Substitutions in an antibody Fv against a Mycobacteriaceae helix-turn-helix protein

The target was a helix-turn-helix protein from Mycobacteriaceae: MSMTPQTDQLGEVYMYVRDHKKIVRLMICQEVSQREVSTAAGWKSHSYLGRILRGEVRTLDTDPALRIAHFLKVPVDDLFATKVDKKVVQKGRENRTRGVA

The starting Fv, with heavy (HC) and light (LC) chains each numbered sequentially, was: VH: QVQLVQSGAEVKKPGSSVKVSCKASGGRSSSKTLGWVRQAPGQGLEWVGSVNRSSGTANYARKFQGRVTITADKSSNIAYMELTSLRFEDTAVYYCAREFELILSSDPDGSSKAFAVWGQGTTVTVSS VL: QSALTQPPSASGSPGQSVTISCTGTYNDPDGDDSVSWYQQHAGKVPKLMIFEDNLQLSGVPDRFSGSKSGNTASLTVSGLQAEDEADYYCSSNVDDLGVSVFGGGTKLTVL

A model of the two together, with the target as the first chain:
């Protein structure tokens, strides 16, 4: 007897930026650089964080979000909301691109 | 909290030199650029110059070129501003301040910069 | 060097709004240099209030707001209170050489 979980209803977890200006304020208050926060997130470049800090990109993967919140010494939910996207199993859906990280 | 603590007040004669120090204490200070801003009595803020604390590269306002030297000691978190050939007009409060920078991705040569943390100021009085 | 021009004074009664202008000749013809605003109470050190034209720092009351249009930046203080009496300075980077400039300052009086 096989147990078949409803895996096609489980999506990828990603994070949504609540307010990018709060991240900038924390960086100013703590005197940390954009490069340092990007490095903490596990990114080789500061460019993706730059787009987040200007409000041009509002999404990122869970691991970078957790690392940023840890580096800035705040709970992750202060900066990011957890979102679940449905796994693409259905025909006819457009390719979706979440924020690169 | 990061604080910038400056050396004490100085009274100097015209033609002499002054060297003001600025030390960071506390906090996570990772800022690379330290600026010096002065304010003569009853006057506005005037940028004197800045130094990148990692590279030692300094930039100066043209009005101070040749009379000012801004340095940073890589080992101690202390920066210095030295002003030579002092004049009566150099009487002012001299502030050090740390810069915050946000790099704009849509304009790779552009950045947003501001002095986020300020020292308490050092009064330099030039009198005979 | 480029200059940032501010009115030397401004005033308002408690509860009113006051706007302080900062007009400059920016080196970039597209006018995209950012402007910061500083508050300085008498005998105190300057405090950064607004970063990148319109971002209020932590602890800055919401009644302080910034904007920029063309080569003119504005600081608006709404709901004016007695403790807002201070000198206000705008600042910008003039070019890519790491040169900063301050406006001449505006003395805000609360009547």
């Amino acid at each position: 007897m096989s147990m078949t979980p409803q895996t096609d209803q489980l999506g990828e977890v990603y994070m949504y930026v609540r307010d990018h200006k709060k991240i900038v304020r924390l960086m100013i208050c703590q005197e940390v650089s954009q490069r340092e926060v990007s490095t903490a997130a596990g990114w080789k470049s500061h460019s993706y964080l730059g787009r987040i800090l200007r409000g041009e990109v509002r999404t990122l993967d869970t691991d970078p979000a957790l690392r940023i919140a840890h580096f800035l010494k705040v709970p992750v939910d202060d900066l990011f909301a957890t979102k679940v996207d449905k796994k693409v199993v259905q025909k006819g859906r457009e390719n979706r691109t979440r924020g690169v990280a | 909290q990061v604080q910038l603590v400056q050396s004490g007040a100085e009274v100097k004669k015209p033609g002499s030199s002054v060297k003001v120090s600025c030390k960071a204490s506390g906090g996570r200070s990772s800022s690379k650029t330290l600026g010096w801003v002065r304010q003569a009595p009853g006057q506005g803020l005037e940028w004197v110059g800045s130094v990148n604390r990692s590279s030692g590269t300094a930039n100066y306002a043209r009005k101070f070129q040749g009379r000012v030297t801004i340095t940073a000691d890589k080992s101690s978190n202390i920066a210095y501003m030295e002003l030579t050939s002092l004049r009566f007009e150099d009487t002012a409060v001299y502030y050090c301040a740390r810069e915050f920078e946000l790099i704009l991705s849509s304009d790779p040569d552009g950045s947003s910069k501001a002095f986020a943390v300020w020292g308490q100021g050092t009064t330099v009085t030039v009198s005979s | 060097q480029s200059a940032l021009t501010q009115p030397p004074s401004a005033s308002g009664s408690p509860g009113q709004s006051v706007t302080i202008s900062c007009t400059g000749t920016y080196n970039d013809p597209d006018g995209d240099d950012s402007v910061s605003w500083y508050q300085q109470h008498a005998g105190k050190v300057p405090k950064l209030m607004i970063f990148e034209d319109n971002l209020q720092l932590s602890g800055v009351p919401d009644r302080f707001s910034g904007s920029k249009s063309g080569n003119t930046a504005s600081l608006t203080v709404s709901g004016l209170q007695a403790e807002d009496e201070a000198d206000y300075y705008c600042s910008s980077n003039v070019d890519d050489l790491g040169v900063s400039v301050f406006g001449g300052g505006t003395k805000l009086t609360v009547l």

All structures and changes in binding described here were predicted, and none was measured.

The first mutant carried HC R28Y, and the takeaway was that predicted binding deteriorated. In CDR-H1, the arginine had hydrogen-bonded to target Q30 and the F71 backbone while lying against Q30, V32 and F71. The tyrosine mutant could not be placed reliably. Arginine's reach and hydrogen-bond donors probably outweighed any repulsion from nearby target K73.

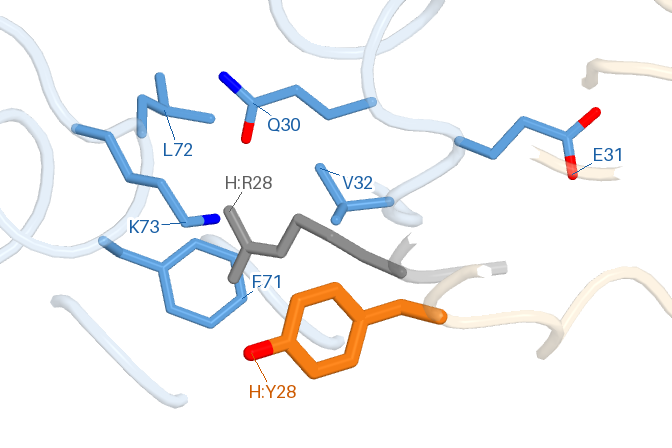
HC R28Y near target Q30, V32, F71 and K73, with the old side chain gray, the new one orange and target residues blue. The close-ups each come from a single predicted structure, whose polar contacts are dashed; only those that persist from model to model count as bonds in the text.

LC E52Y with LC L55I, both in CDR-L2, probably improved binding, according to the prediction. The glutamate had lacked a steady partner, whereas the tyrosine rested against target R54, plausibly because a ring offers arginine a broad surface. The isoleucine kept leucine's contacts with target K21 and V24 but not R25, and HC S29 and S30 lost hydrogen bonds to target E31. Neither substitution could be credited alone, and both entered the running best.

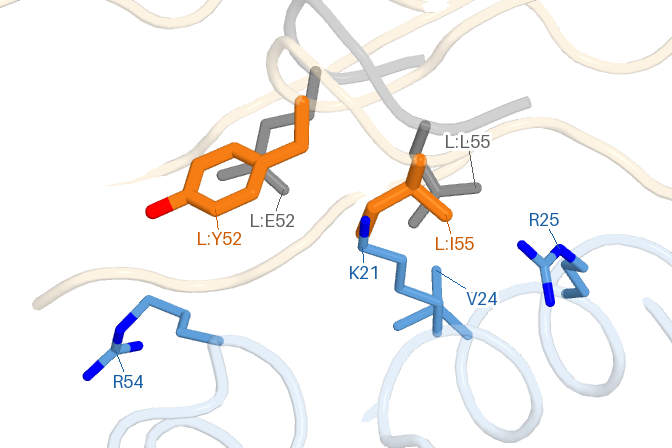
LC L55I and E52Y with target K21, V24, R25 and R54.

If given LC F51W, the binder was expected to bind far less strongly. This framework phenylalanine had sat against target V24 and I28, and tryptophan left no dependable pose. The larger ring may have fitted poorly between that hydrophobic patch and the neighboring binder residues.

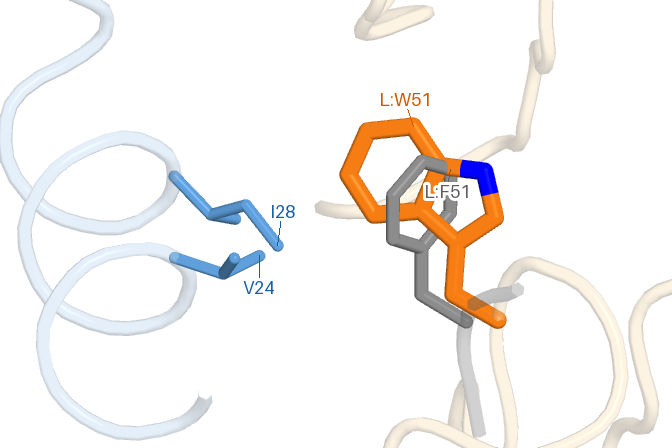
LC F51W beside target V24 and I28.

Once HC S29Y and LC F51S were made, the modelled grip was far looser than that of the running best. HC S29, in CDR-H1, had only grazed target E31, while LC F51 had covered target V24 and I28. Removing that ring was a plausible cause, but the mutant's pose was uncertain and the tyrosine may have contributed.

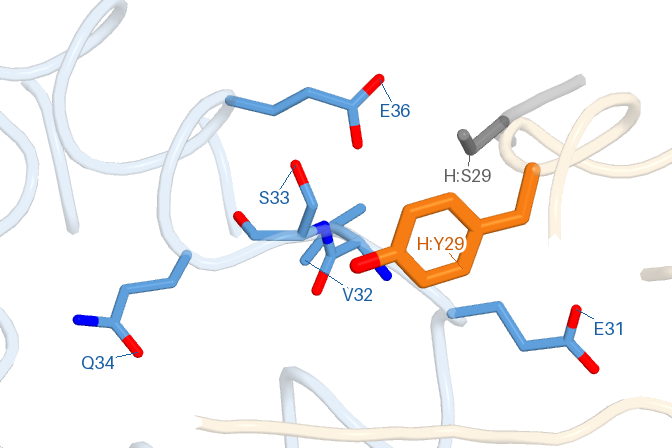
HC S29Y near target E31, V32, S33, Q34 and E36.

For HC S29T with HC R98A, the verdict was a large fall in predicted binding. Neither new residue held a steady contact, so the salt bridge from R98 in CDR-H3 to target E31 disappeared. HC R28 also shifted toward E31, giving up hydrogen bonds to target Q30 and F71. The cost could not be assigned specifically to the salt bridge, the shift or either substitution.

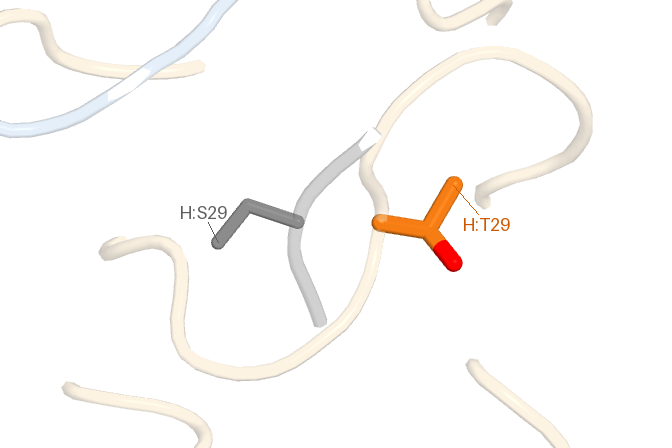
HC S29T, with the old binder laid onto the new pose and no target residue close enough to draw.

LC I55Q with LC L57Q probably impaired binding severely, judging by the computation. These CDR-L2 residues had lain along a target helix, I55 against K21 and V24, and L57 against I28. No trustworthy pose emerged with the glutamines, whose polar amides presumably suited this largely nonpolar surface poorly.

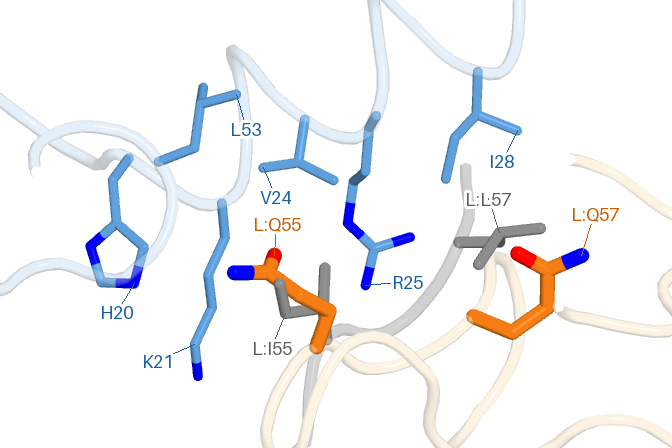
LC I55Q and L57Q near target K21, V24, R25 and I28.

If edited by HC E101Q and LC I55V, the binder was predicted to bind less strongly. In CDR-H3, the glutamine lost a marginal contact with target Q34. The valine still reached target K21 and V24, and HC R28 gained packing against target Q30. These modest changes did not explain the decline.

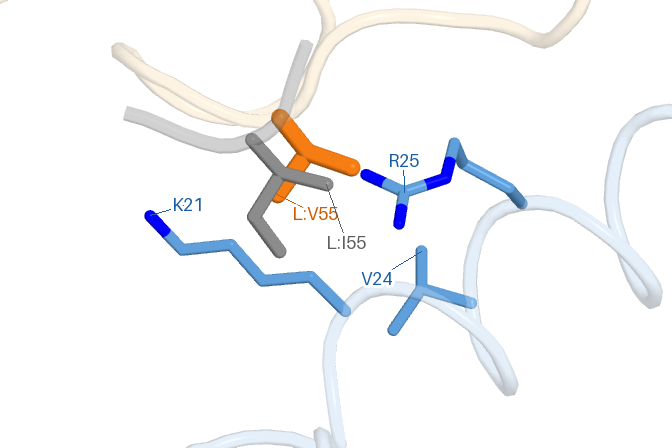
LC I55V beside target K21, V24 and R25.

With HC L102Q and LC I55L in place, the binder was expected to hold the target far more loosely than the running best did. HC L102, in CDR-H3, had touched target L53, and LC I55 had touched target K21 and V24, but the mutant had no reliable placement. Because the starting design had accommodated LC L55, suspicion fell on the polar glutamine, although it was not tested alone.

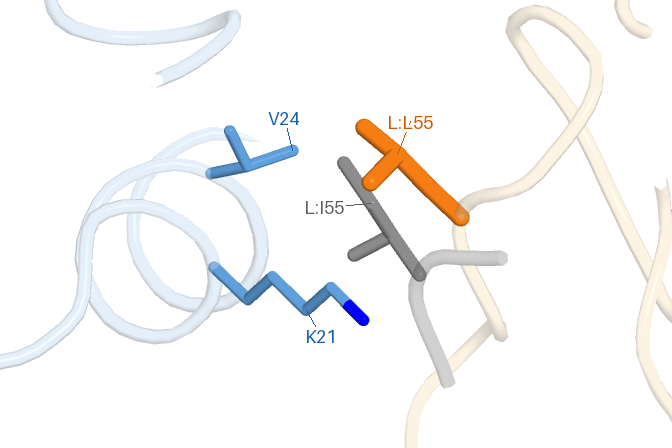
LC I55L beside target K21 and V24.

The takeaway for LC I55N with LC L57N was that computed binding deteriorated sharply. Packing against target K21, V24 and I28 gave way to an unresolved pose. Asparagines thus fared like the longer glutamines, suggesting that at least one of these positions needed a hydrophobic side chain.

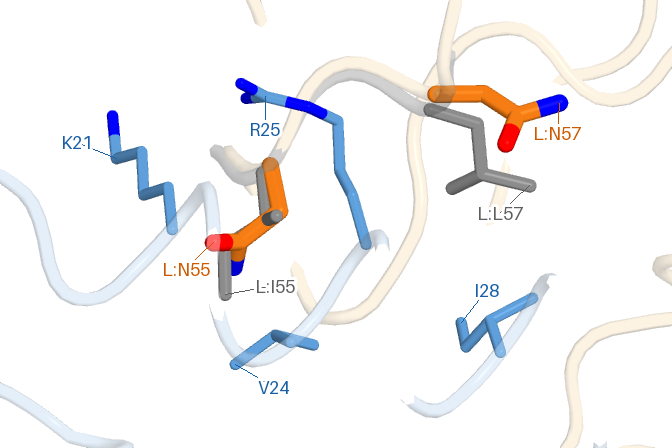
LC I55N and L57N with target K21, V24, R25 and I28.

HC F100L probably weakened binding greatly, as modelled. The CDR-H3 phenylalanine had nestled against target M27 and I28, and the leucine mutant could not be positioned with confidence. Hydrophobicity alone seemed insufficient here, with the ring's size or flatness likely mattering too.

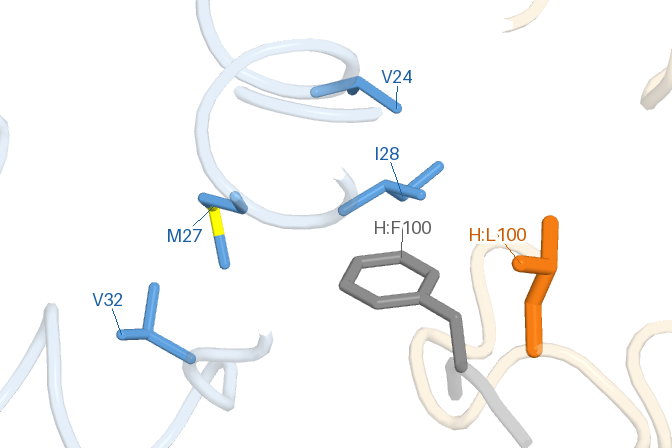
HC F100L among target V24, M27, I28 and V32.

If LC F51W was combined with LC I55F, weaker binding was predicted. The tryptophan kept target I28 but lost V24, while the phenylalanine added target H20 to K21 and V24. LC L57 came away from target I28, and the HC gained backbone hydrogen bonds to target C29, Q30 and E31. The penalty was milder than for LC F51W alone, perhaps because the binder settled differently around the two larger rings.

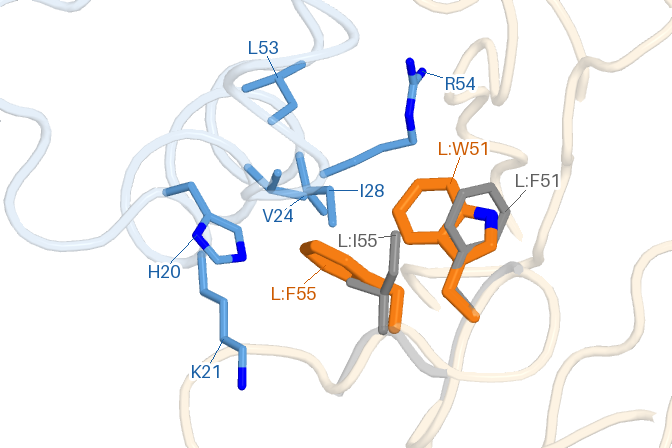
LC I55F and F51W near target H20, K21, V24 and I28, with the old binder laid onto the new pose.

After LC L57Y and LC S58K, the computed grip was much looser than that of the running best. In CDR-L2, L57 had leaned on target I28 and S58 had brushed target R25, but the mutant yielded no convincing pose. The tyrosine may have crowded I28, or the lysine may have been repelled by R25.

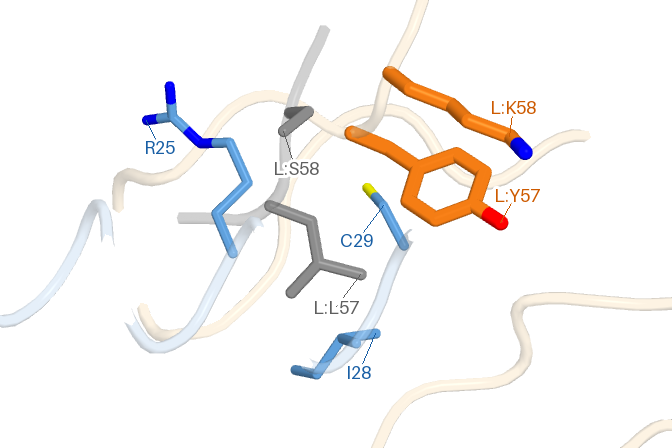
LC L57Y and S58K near target R25, I28 and C29.

For HC V117Y with LC N54D, the upshot was improved predicted binding. At the end of CDR-H3, valine had scarcely reached target E31, whereas tyrosine packed against it and hydrogen-bonded to the backbone of target I28 and C29. In CDR-L2, aspartate turned a faint contact with target K21 into a salt bridge. HC L104 also gained a backbone hydrogen bond to target R54. Longer reach and complementary charge could both have helped, and the pair joined the running best.

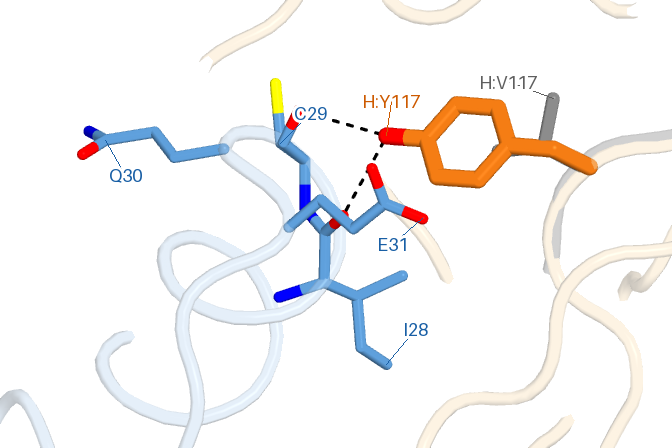
HC V117Y with target I28, C29, Q30 and E31.

HC S29P with HC S30V probably impaired binding, by the prediction. In the running best, these CDR-H1 serines had respectively packed against target E31 and hydrogen-bonded to target E36. Proline made no lasting contact and valine only skimmed E31, while the hydrogen bond to target R54 passed from HC L104 to HC S105. Losing hydroxyls beside acidic residues, or stiffening the loop, may have been responsible.

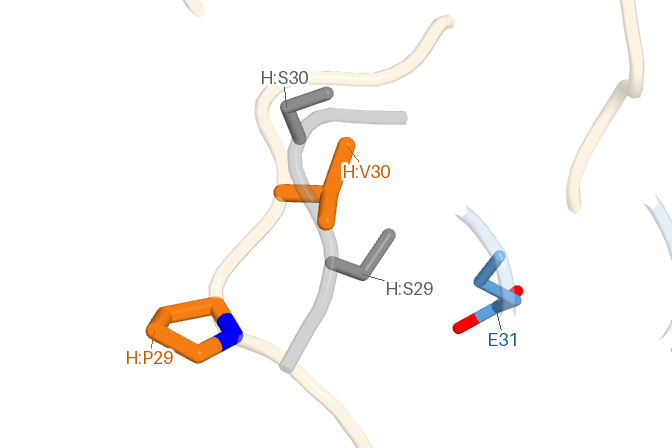
HC S29P and S30V near target E31, with the old binder laid onto the new pose.

If it carried HC R98P, the binder was expected to bind more strongly. The salt bridge to target E31 dwindled to a glancing contact. HC Y117 gained packing against target C29 but lost its hydrogen bond to the I28 backbone, and HC S105 replaced HC L104 in bonding to target R54. These exchanges did not clearly explain the gain, though proline may have favored a useful CDR-H3 shape. The salt bridge appeared dispensable in this background, and the substitution was carried forward.

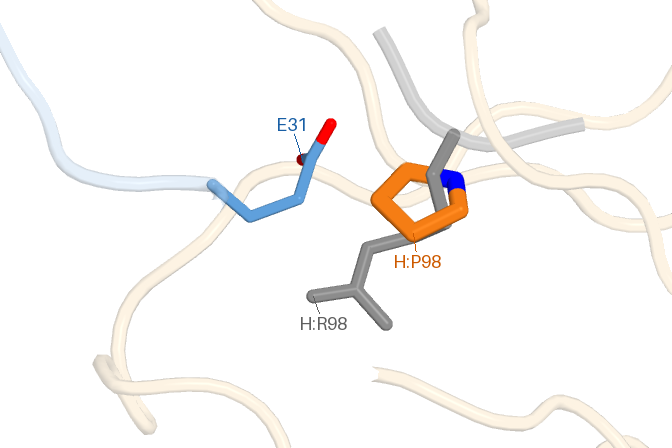
HC R98P beside target E31.

Once HC A116T was made, the predicted hold was looser than that of the running best. The CDR-H3 alanine had only just met target I28 and E31, while threonine packed against the first and hydrogen-bonded to the second. HC R28 and F100 also gained contacts, but HC Y117 lost its packing against target C29. The branched side chain may have disturbed its neighbor at a cost greater than those gains.

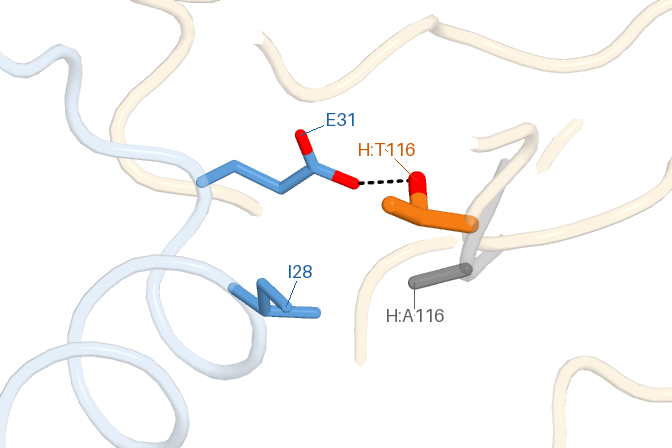
HC A116T beside target I28 and E31.

The best design overall combined HC R98P and V117Y with LC E52Y, N54D and L55I. It had a confidently modelled interface and far better predicted binding than the start.

Its sequence was: VH: QVQLVQSGAEVKKPGSSVKVSCKASGGRSSSKTLGWVRQAPGQGLEWVGSVNRSSGTANYARKFQGRVTITADKSSNIAYMELTSLRFEDTAVYYCAPEFELILSSDPDGSSKAFAYWGQGTTVTVSS VL: QSALTQPPSASGSPGQSVTISCTGTYNDPDGDDSVSWYQQHAGKVPKLMIFYDDIQLSGVPDRFSGSKSGNTASLTVSGLQAEDEADYYCSSNVDDLGVSVFGGGTKLTVL

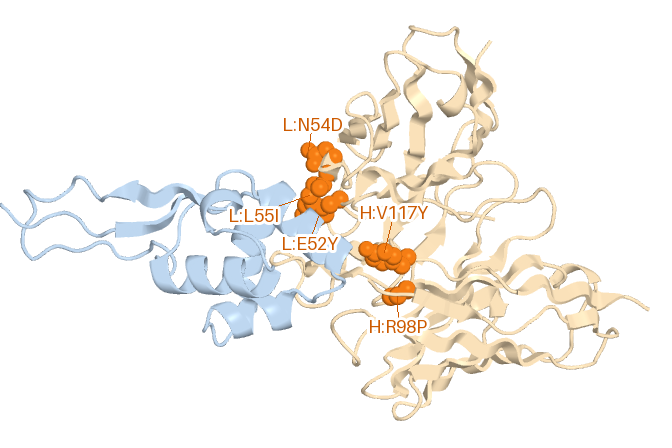
The whole final complex, with the target pale blue, the binder pale orange and side chains that differ from the start as orange spheres.

Taken together, the predictions favored closely fitted hydrophobic cover for target V24, M27 and I28, supplied by phenylalanines at HC 100 and LC 51, isoleucine at LC 55 and leucine at LC 57. HC L102 added a nonpolar contact with target L53. Around these, they favored arginine at HC 28 for target Q30 and F71, small polar residues at HC 29 and 30 near target E31 and E36, and proline at HC 98. Tyrosine at LC 52 against target R54, aspartate at LC 54 opposite target K21 and tyrosine at HC 117 reaching the target C29 backbone were also favored, though each arrived as half of a pair.

The predictions argued against making LC 55 and 57 both polar, enlarging LC F51 or HC A116, and trading the HC F100 ring for leucine. Fit appeared to matter more than added contacts, since a mutant that gained hydrogen bonds fell behind while one that gave up a salt bridge moved ahead.